Nanobody substitutions against a Corynebacterium DUF3806 protein

The target is a DUF3806 domain-containing protein from Corynebacterium, and the sequence used may be a single domain of it. The site is largely helical, with an adjoining loop and a tryptophan from a strand. All structures and binding effects described here are predicted by computation, and none has been measured.

Target sequence: MNTDNPADTQDIRPLTDEEQGWIDQNWQIASGQGMTKDTDSLTLGYQAARGKWELAPADDRPRAEHSVVGLGALIGQYICNFTDFEWGVRGEGSSAQWVLTNPDGEIIEPMQRMAELWSGSMKKTVGGYVDEVLEKYSGER

Starting nanobody: QVQLQESGGGLVQPGGSLRLSCAASGTTRKLYTAGWYRQAPGKERELVASILIIGSTDYAESVEGRFTISRDNVKNTLYLQMNSLKPEDTAMYYCRDELTSSWGQGTQVTVSS

A model of the two together, with the target as the first chain:
């Protein structure tokens, strides 16, 4: 899980208006493509984006980092929509990490999890990963 | 569909400066993740500088310290400030919207005495 070290949580700042605007824009584009309806849609949208990326000619292919960040932001926002997690940024400059944190101080790193999904080191579908997170953090009432 | 128009290229002497602009139109989307690329004759197109939403910038080693990428979200315009220009910077410069993989038409920079 995450650390309960108060210094770690104190190093996390909220998103700026510009950063929030990007999150919102990224979500709107994915939603217009039908990717945000449910976690199966996340998986299918990921597979379509990954396939397009793999087949793109070299001079049209986006850098993998940009795809990982965009898709990581997508699943991160999906998680925020169904839990009490919120976005934050830990660190500065090139070492900055976008994280999700909740009132209990738990931390999720959606860009890192997307990198693991992208590389194949996480043996799950995108929707499967998100389902597990929601099951853990979306309690029944 | 986003349309990108570069401007600001031209002929400049070694050691000079230019500022390239890339105006985005045909959309209300902001150009949050974008980059400048260049292609010299006989060479492949290469990344020059990119700007990421997390507040980091990335530069090719050959231009680091001389070039600065920036963005104006109000004008929806990407800039490349190029200082201390060298003949090896001569190339067609393109901006790219990394979200949609859309390219501009390019602007020529020629560094020559």
């Amino acid at each position: 899980m995450n650390t309960d070290n108060p210094a770690d949580t104190q190093d996390i700042r909220p998103l700026t208006d510009e950063e929030q605007g990007w999150i919102d824009q990224n979500w709107q584009i994915a939603s217009g493509q039908g990717m945000t309806k449910d976690t199966d849609s996340l998986t299918l949208g990921y597979q379509a984006a990954r396939g397009k990326w793999e087949l793109a000619p070299a001079d049209d292919r986006p850098r993998a980092e940009h795809s990982v960040v965009g898709l990581g932001a997508l699943i991160g926002q999906y998680i925020c929509n169904f839990t009490d997690f919120e976005w934050g940024v830990r660190g500065e400059g090139s070492s900055a990490q976008w994280v999700l944190t909740n009132p209990d101080g738990e931390i999720i790193e959606p860009m890192q999890r997307m990198a693991e999904l992208w590389s194949g080191s996480m043996k799950k579908t995108v929707g499967g990963y998100v389902d597990e997170v929601l099951e853990k953090y979306s309690g029944e009432r | 569909q986003v349309q990108l128009q570069e401007s600001g290229g031209g002929l400049v002497q070694p050691g000079g400066s230019l500022r390239l602009s890339c105006a985005a139109s045909g959309t209300t989307r902001k150009l949050y993740t974008a980059g400048w690329y260049r292609q010299a004759p006989g060479k492949e197109r290469e990344l020059v500088a990119s700007i990421l939403i997390i507040g980091s910038t990335d530069y090719a080693e050959s231009v680091e310290g001389r070039f600065t990428i920036s963005r104006d979200n109000v004008k929806n315009t990407l800039y490349l400030q190029m200082n201390s220009l060298k003949p090896e910077d001569t190339a067609m410069y393109y901006c790219r919207d990394e979200l949609t993989s859309s390219w501009g038409q390019g602007t020529q920079v020629t560094v020559s005495s």

Numbering is sequential along each chain, not by an antibody scheme. In the starting model, the binder's CDR1 lies along the target helix bearing Trp22, Gln25 and Ile29. CDR2 meets target Glu18, Arg63, His66 and Trp98, while CDR3 reaches target Ile29, His66 and the loop around Asp60. Each trial is built on and compared with the working design, the best so far.

1. Two substitutions enter together, p.Ile54Thr in CDR2 and p.Arg96Phe in CDR3. Binder Ile54 rests against target Trp98, and binder Arg96 hydrogen-bonds to the backbone of target Asp60 and Arg61. The pair is predicted to be deleterious and is dropped. The complex cannot be modelled reliably, so new contacts are unknown. Threonine offers less nonpolar surface and a phenyl ring cannot replace arginine's hydrogen bonds, so either change could be responsible.

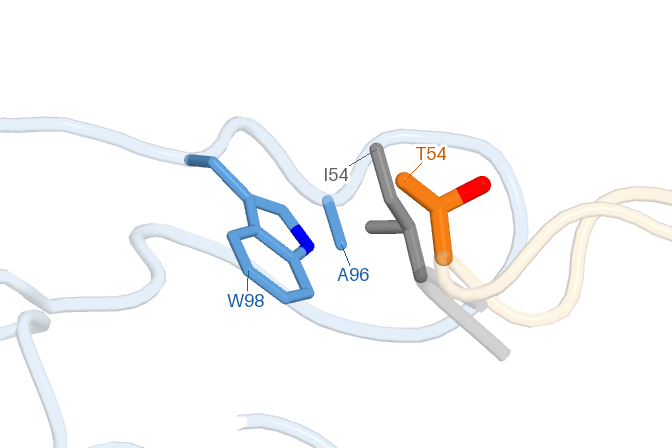
Binder p.Ile54Thr beside target Ala96 and Trp98, with the old side chain gray, the new one orange and target residues blue. Only one of the repeated predictions is pictured each time, with dashes for its possible hydrogen bonds; the discussion ignores those that don't recur across predictions.

2. The substitution p.Leu99Gln replaces a CDR3 leucine that touches target Ile29. Predicted affinity rises, and Gln99 joins the working design. It keeps that contact and adds a hydrogen bond to target Gln25, suggesting that a neutral amide suits this partly polar helix face. Elsewhere, binder Leu52 gains target Glu65, binder Thr33 leaves target His66, and binder Arg96 loses its bond to target Arg61.

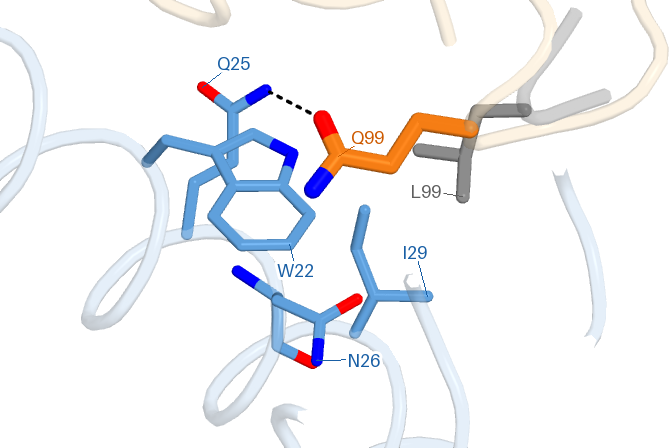
Binder p.Leu99Gln with target Trp22, Gln25, Asn26 and Ile29.

3. In CDR2, p.Ile53Pro alters a residue lying against target Glu18, Glu19, Trp22 and Trp98. The change is predicted to be neutral and is not kept. Proline touches only Trp22 of that group, while binder Thr33 regains target His66 and binder Gln99 hydrogen-bonds to target Asn26. These gains may offset the lost packing.

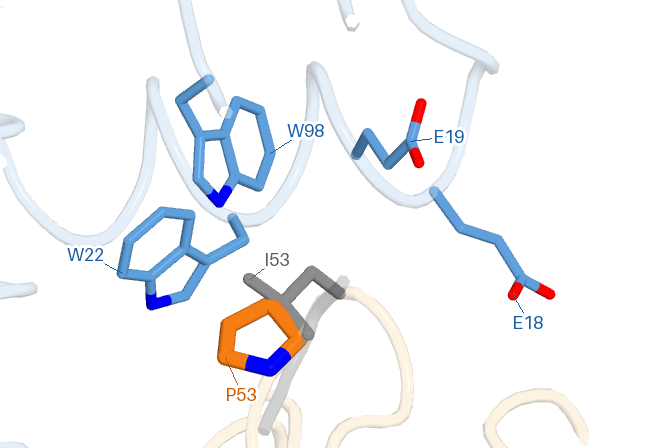
Binder p.Ile53Pro with target Glu18, Glu19, Trp22 and Trp98.

4. With p.Ile53Ser, a small polar residue replaces the same isoleucine among the target's glutamates and tryptophans. Predicted affinity is about unchanged, and Ile53 stays. Serine retains only target Trp22, while binder Ile54 shifts from target Trp98 to Glu18 and Trp22, perhaps covering some of the vacated surface.

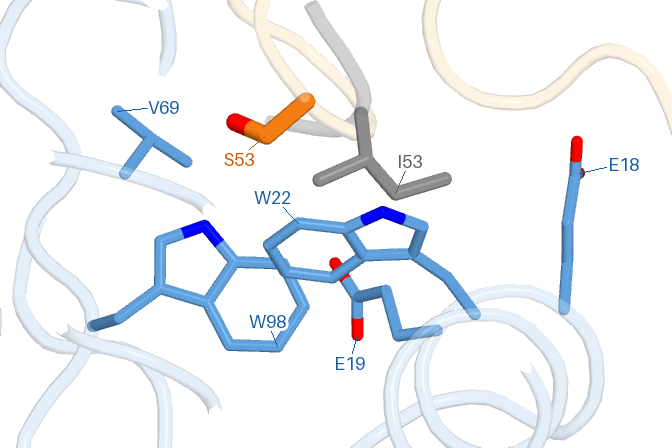
Binder p.Ile53Ser with target Glu18, Glu19, Trp22, Val69 and Trp98.

5. This trial combines p.Lys30Thr in CDR1 with p.Glu98Gln in CDR3. Binder Lys30 has a backbone hydrogen bond with target Gln25, and binder Glu98 leans on target His66. The variant is predicted to bind far worse and is discarded. It has no dependable placement on the target. Both substitutions remove a charge, and their effects cannot be separated.

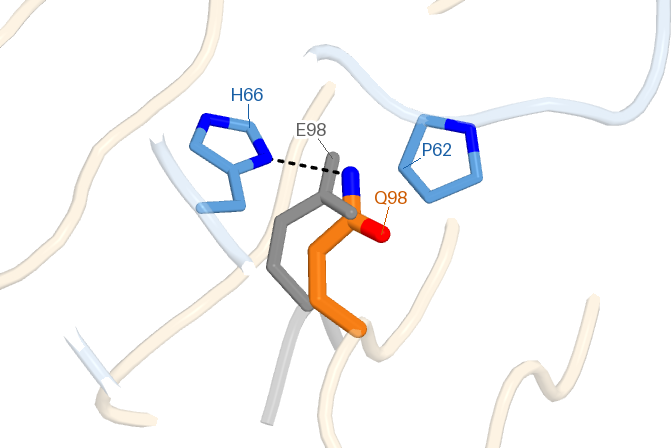
Binder p.Glu98Gln with target Pro62 and His66.

6. The substitution p.Gln99Lys puts a positive charge where glutamine bonds to target Gln25 and touches target Ile29. Predicted affinity falls sharply, so Gln99 remains. No trustworthy complex emerges. Since leucine and glutamine both fare better, lysine's charge or extra length may be the difficulty.

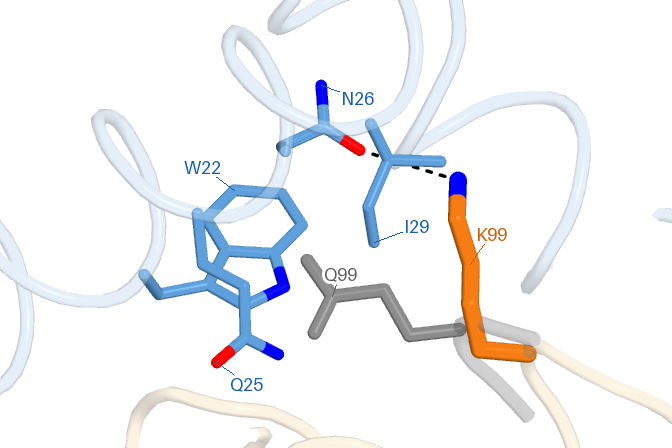
Binder p.Gln99Lys with target Trp22, Gln25, Asn26 and Ile29.

7. Next, p.Ile53Asn places an amide where isoleucine meets target Glu18, Glu19, Trp22 and Trp98. This variant is expected to be a weaker binder and is set aside. Asparagine keeps only target Trp22, binder Tyr32 loses target Glu18, and binder Thr33 regains target His66. Proline and serine give up the same position 53 contacts without penalty in this background, so that loss alone does not explain the result.

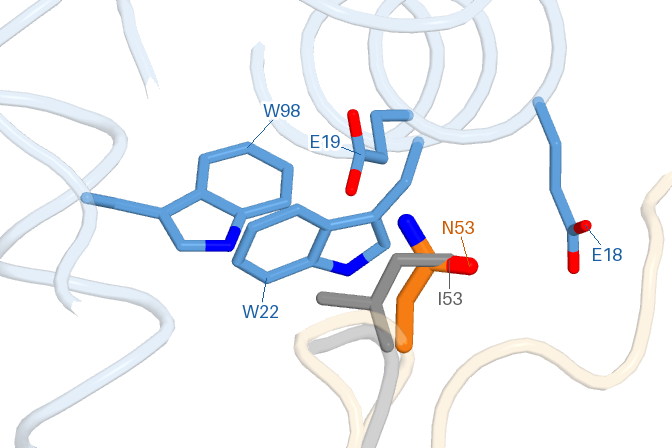
Binder p.Ile53Asn with target Glu18, Glu19, Trp22 and Trp98.

8. In CDR1, p.Tyr32Asn replaces a ring that lies across target Glu18, Gly21, Trp22 and Gln25. It is predicted to be strongly deleterious, and Tyr32 is retained. The variant's binding geometry is uncertain. Glycine leaves room on a helix surface for a flat ring, and asparagine is probably too small and polar to fill it.

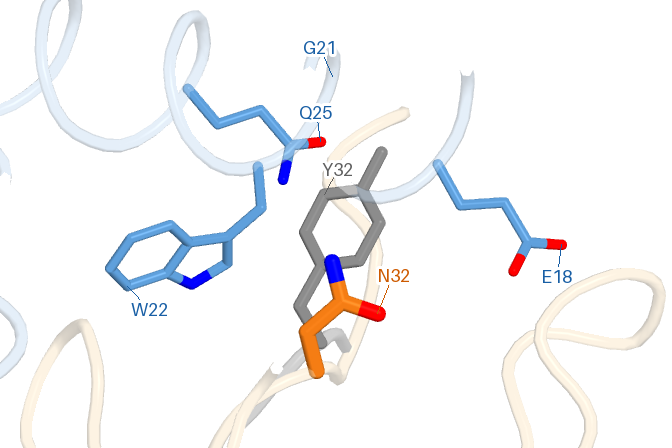
Binder p.Tyr32Asn with target Glu18, Gly21, Trp22 and Gln25.

9. The substitution p.Arg29Phe changes a CDR1 arginine resting on target Gln25 and Ile29. Predicted affinity is much higher, and Phe29 enters the working design. The ring sits against target Gln25, binder Thr33 and Gln99 both gain target Trp22, and binder Leu52 loses target Glu65. A rigid, uncharged side chain may seat the binder better on this helix, although the modest contact changes do not fully explain so large an effect.

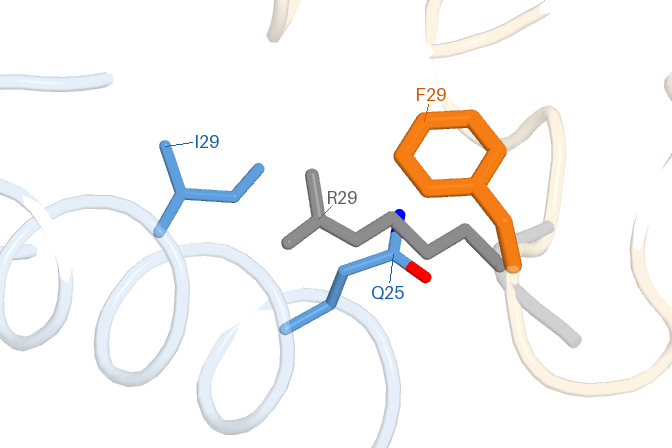
Binder p.Arg29Phe with target Gln25 and Ile29.

10. Here p.Thr33Ile in CDR1 accompanies p.Ser56Tyr in CDR2. The threonine contacts target Trp22, and the serine contacts target Ser94. Predicted affinity is lower, and neither is kept. Both new residues retain those partners, with binder Ile33 adding target His66 and binder Leu52 adding target Val69. However, binder Tyr32 loses target Glu18, and binder Ile53 and Ile54 lose target Glu19. Extra bulk at either position may nudge the binder away from these glutamates.

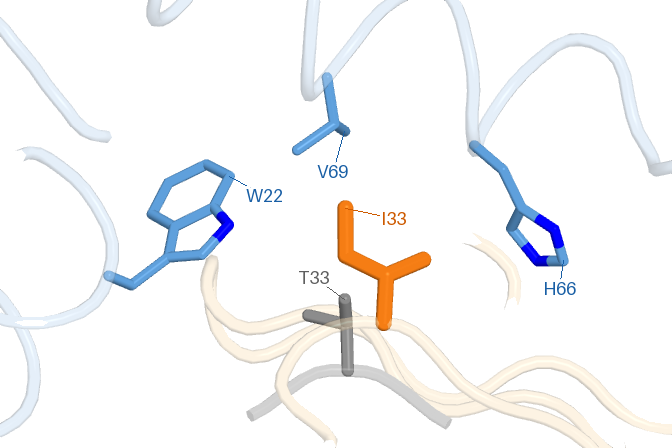
Binder p.Thr33Ile with target Trp22, His66 and Val69.

11. The substitution p.Ile53Pro recurs, now alongside binder Phe29, with the isoleucine still touching target Glu18, Glu19, Trp22 and Trp98. The variant is predicted to bind much worse and is not adopted. Its contacts cannot be assigned with confidence. Only position 29 distinguishes it from the variant in trial 3, which suggests that the fit with Phe29 depends more on isoleucine's packing or tolerates proline's constrained backbone less.

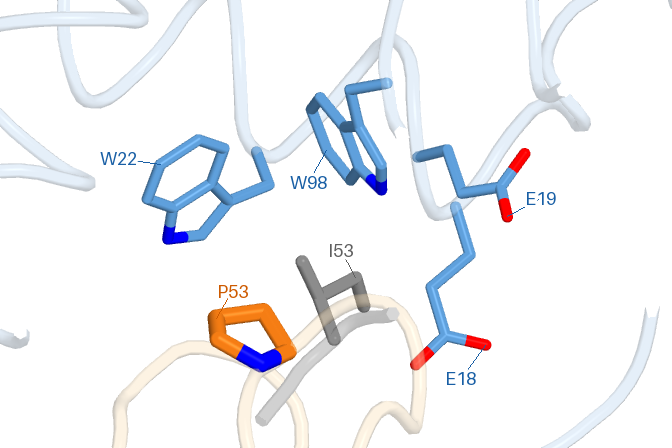
Binder p.Ile53Pro among target Glu18, Glu19, Trp22 and Trp98.

12. Now p.Ile54Thr is tried alone, at a residue contacting target Glu19, Val89, Ala96 and Trp98. Predicted affinity falls, leaving Ile54 in place. Threonine holds only target Trp98, while binder Leu52 regains target Glu65. This mostly hydrophobic patch appears to prefer the larger nonpolar side chain. The same loss could contribute to trial 1, where the effect of p.Arg96Phe remains unresolved.

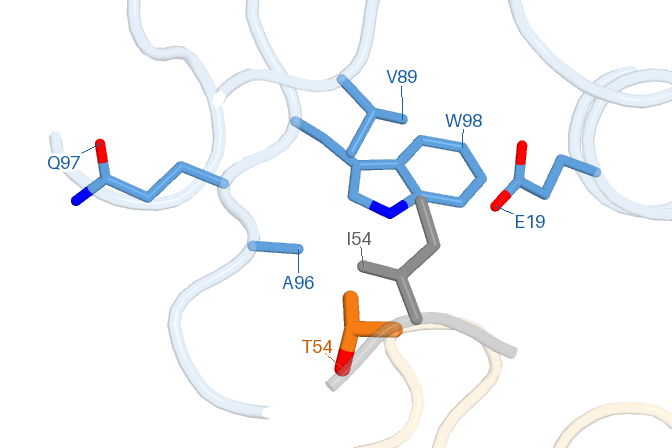
Binder p.Ile54Thr with target Glu19, Val89, Ala96, Gln97 and Trp98.

13. In CDR1, p.Thr28Ser removes a methyl group from a residue that only grazes target Gln25. The effect is predicted to be neutral, and Thr28 stays. Serine makes no persistent target contact, consistent with a position at the rim of the interface.

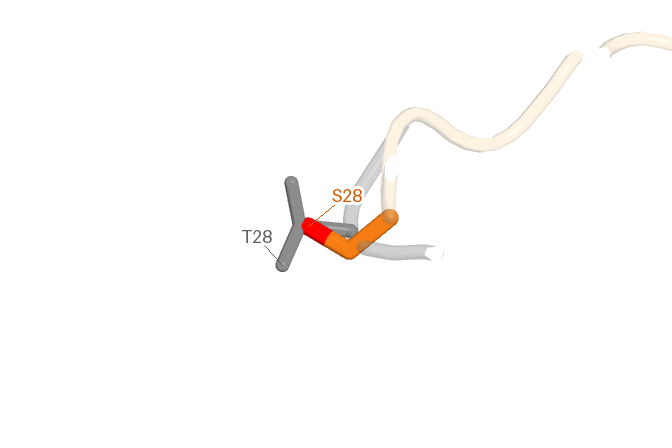
Binder p.Thr28Ser, with no target residue near enough to be drawn.

14. The substitution p.Glu98Ser shortens and neutralizes the CDR3 glutamate lying against target His66. The result is expected to be a far weaker binder and is discarded. Modelling yields no reliable arrangement of the two proteins. Glutamate's reach or charge may matter beside the histidine, a reading compatible with trial 5, though that trial also changes binder Lys30.

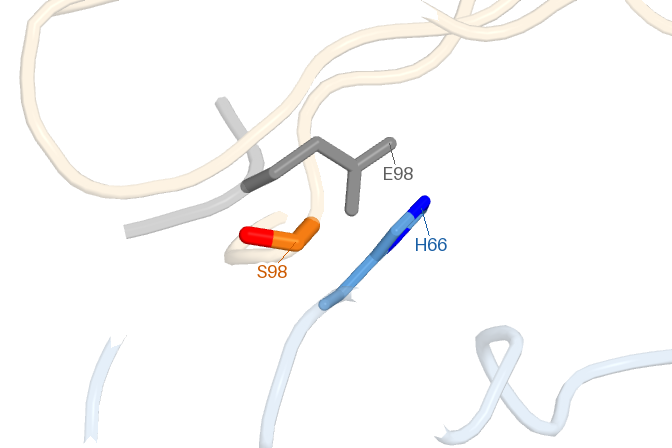
Binder p.Glu98Ser with target His66.

15. This trial pairs p.Thr33Ser in CDR1 with p.Ser101Trp in CDR3. Binder Thr33 rests on target Trp22, and binder Ser101 just brushes target Pro62. Together they are predicted to be beneficial, and both pass into the working design. Binder Trp101 spreads over target Lys52, Trp53, Ala56 and Pro62, while binder Ser33 only skims target Trp22 and His66. Binder Ile54 trades target Glu19 and Ala96 for Val69, binder Leu52 and Asp58 gain packing against target Glu65 and Arg63 respectively, and binder Asn73 loses its hydrogen bond to target Glu18. Burial of nonpolar surface by the indole is a plausible reason for the gain, but neither substitution is tested alone.

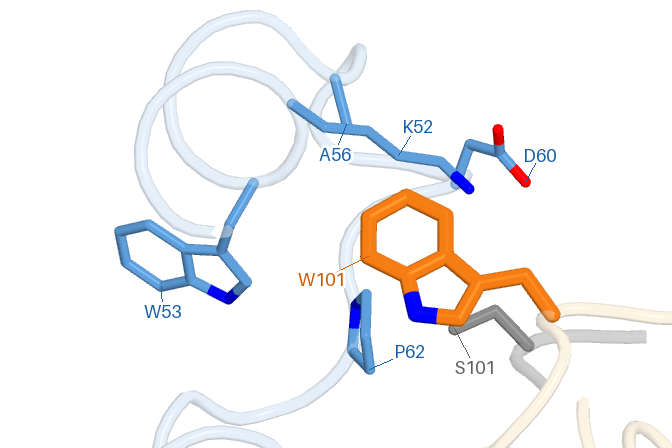
Binder p.Ser101Trp with target Lys52, Trp53, Ala56, Asp60 and Pro62.

16. The substitution p.Thr28Ser is applied to the updated working design, where the threonine still lightly touches target Gln25. Predicted affinity holds about level, and the change is not carried forward. Serine makes the same faint contact, so the methyl group seems to matter little.

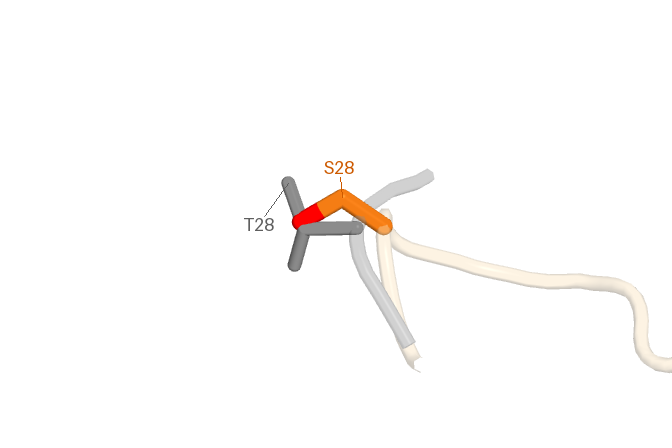
Binder p.Thr28Ser, shown without target residues because none lies close enough.

The best design overall carries p.Arg29Phe, p.Thr33Ser, p.Leu99Gln and p.Ser101Trp. It is predicted to bind far better than the starting nanobody, and its interface is modelled with confidence.

Final nanobody: QVQLQESGGGLVQPGGSLRLSCAASGTTFKLYSAGWYRQAPGKERELVASILIIGSTDYAESVEGRFTISRDNVKNTLYLQMNSLKPEDTAMYYCRDEQTWSWGQGTQVTVSS

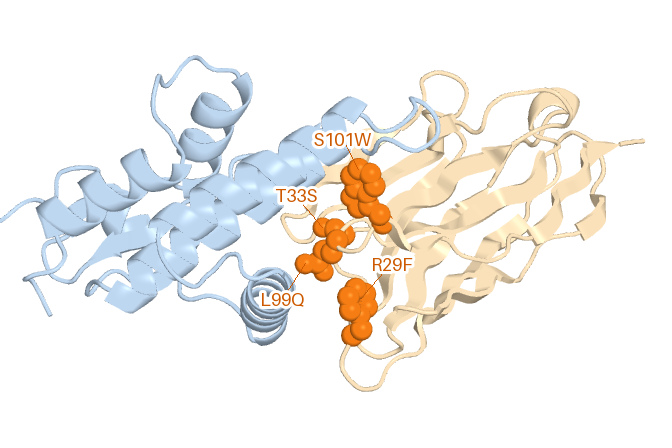
The whole final complex, with the target pale blue, the binder pale orange and side chains that differ from the start as orange spheres.

Along the target helix from Glu18 to Ile29, the predictions favor aromatic rings at binder positions 29 and 32 and a neutral hydrogen-bonding glutamine at 99. They favor isoleucines at binder positions 53 and 54 against target Trp22, Val69 and Trp98, and binder Glu98 beside target His66. Binder Trp101, covering target Lys52, Trp53, Ala56 and Pro62, is favored jointly with a small serine at binder position 33. The final model also has salt bridges from binder Asp58, Arg71 and Arg96 to target Arg63, Glu18 and Asp60 respectively, though no trial isolates them. Binder position 28 accepts either threonine or serine.

On the binder, the predictions argue against lysine at 99, asparagine at 32 or 53, threonine at 54, serine at 98, and proline at 53 once Phe29 is present. They also disfavor enlarging positions 33 and 56 together, and removing the charges at 30 and 98 together.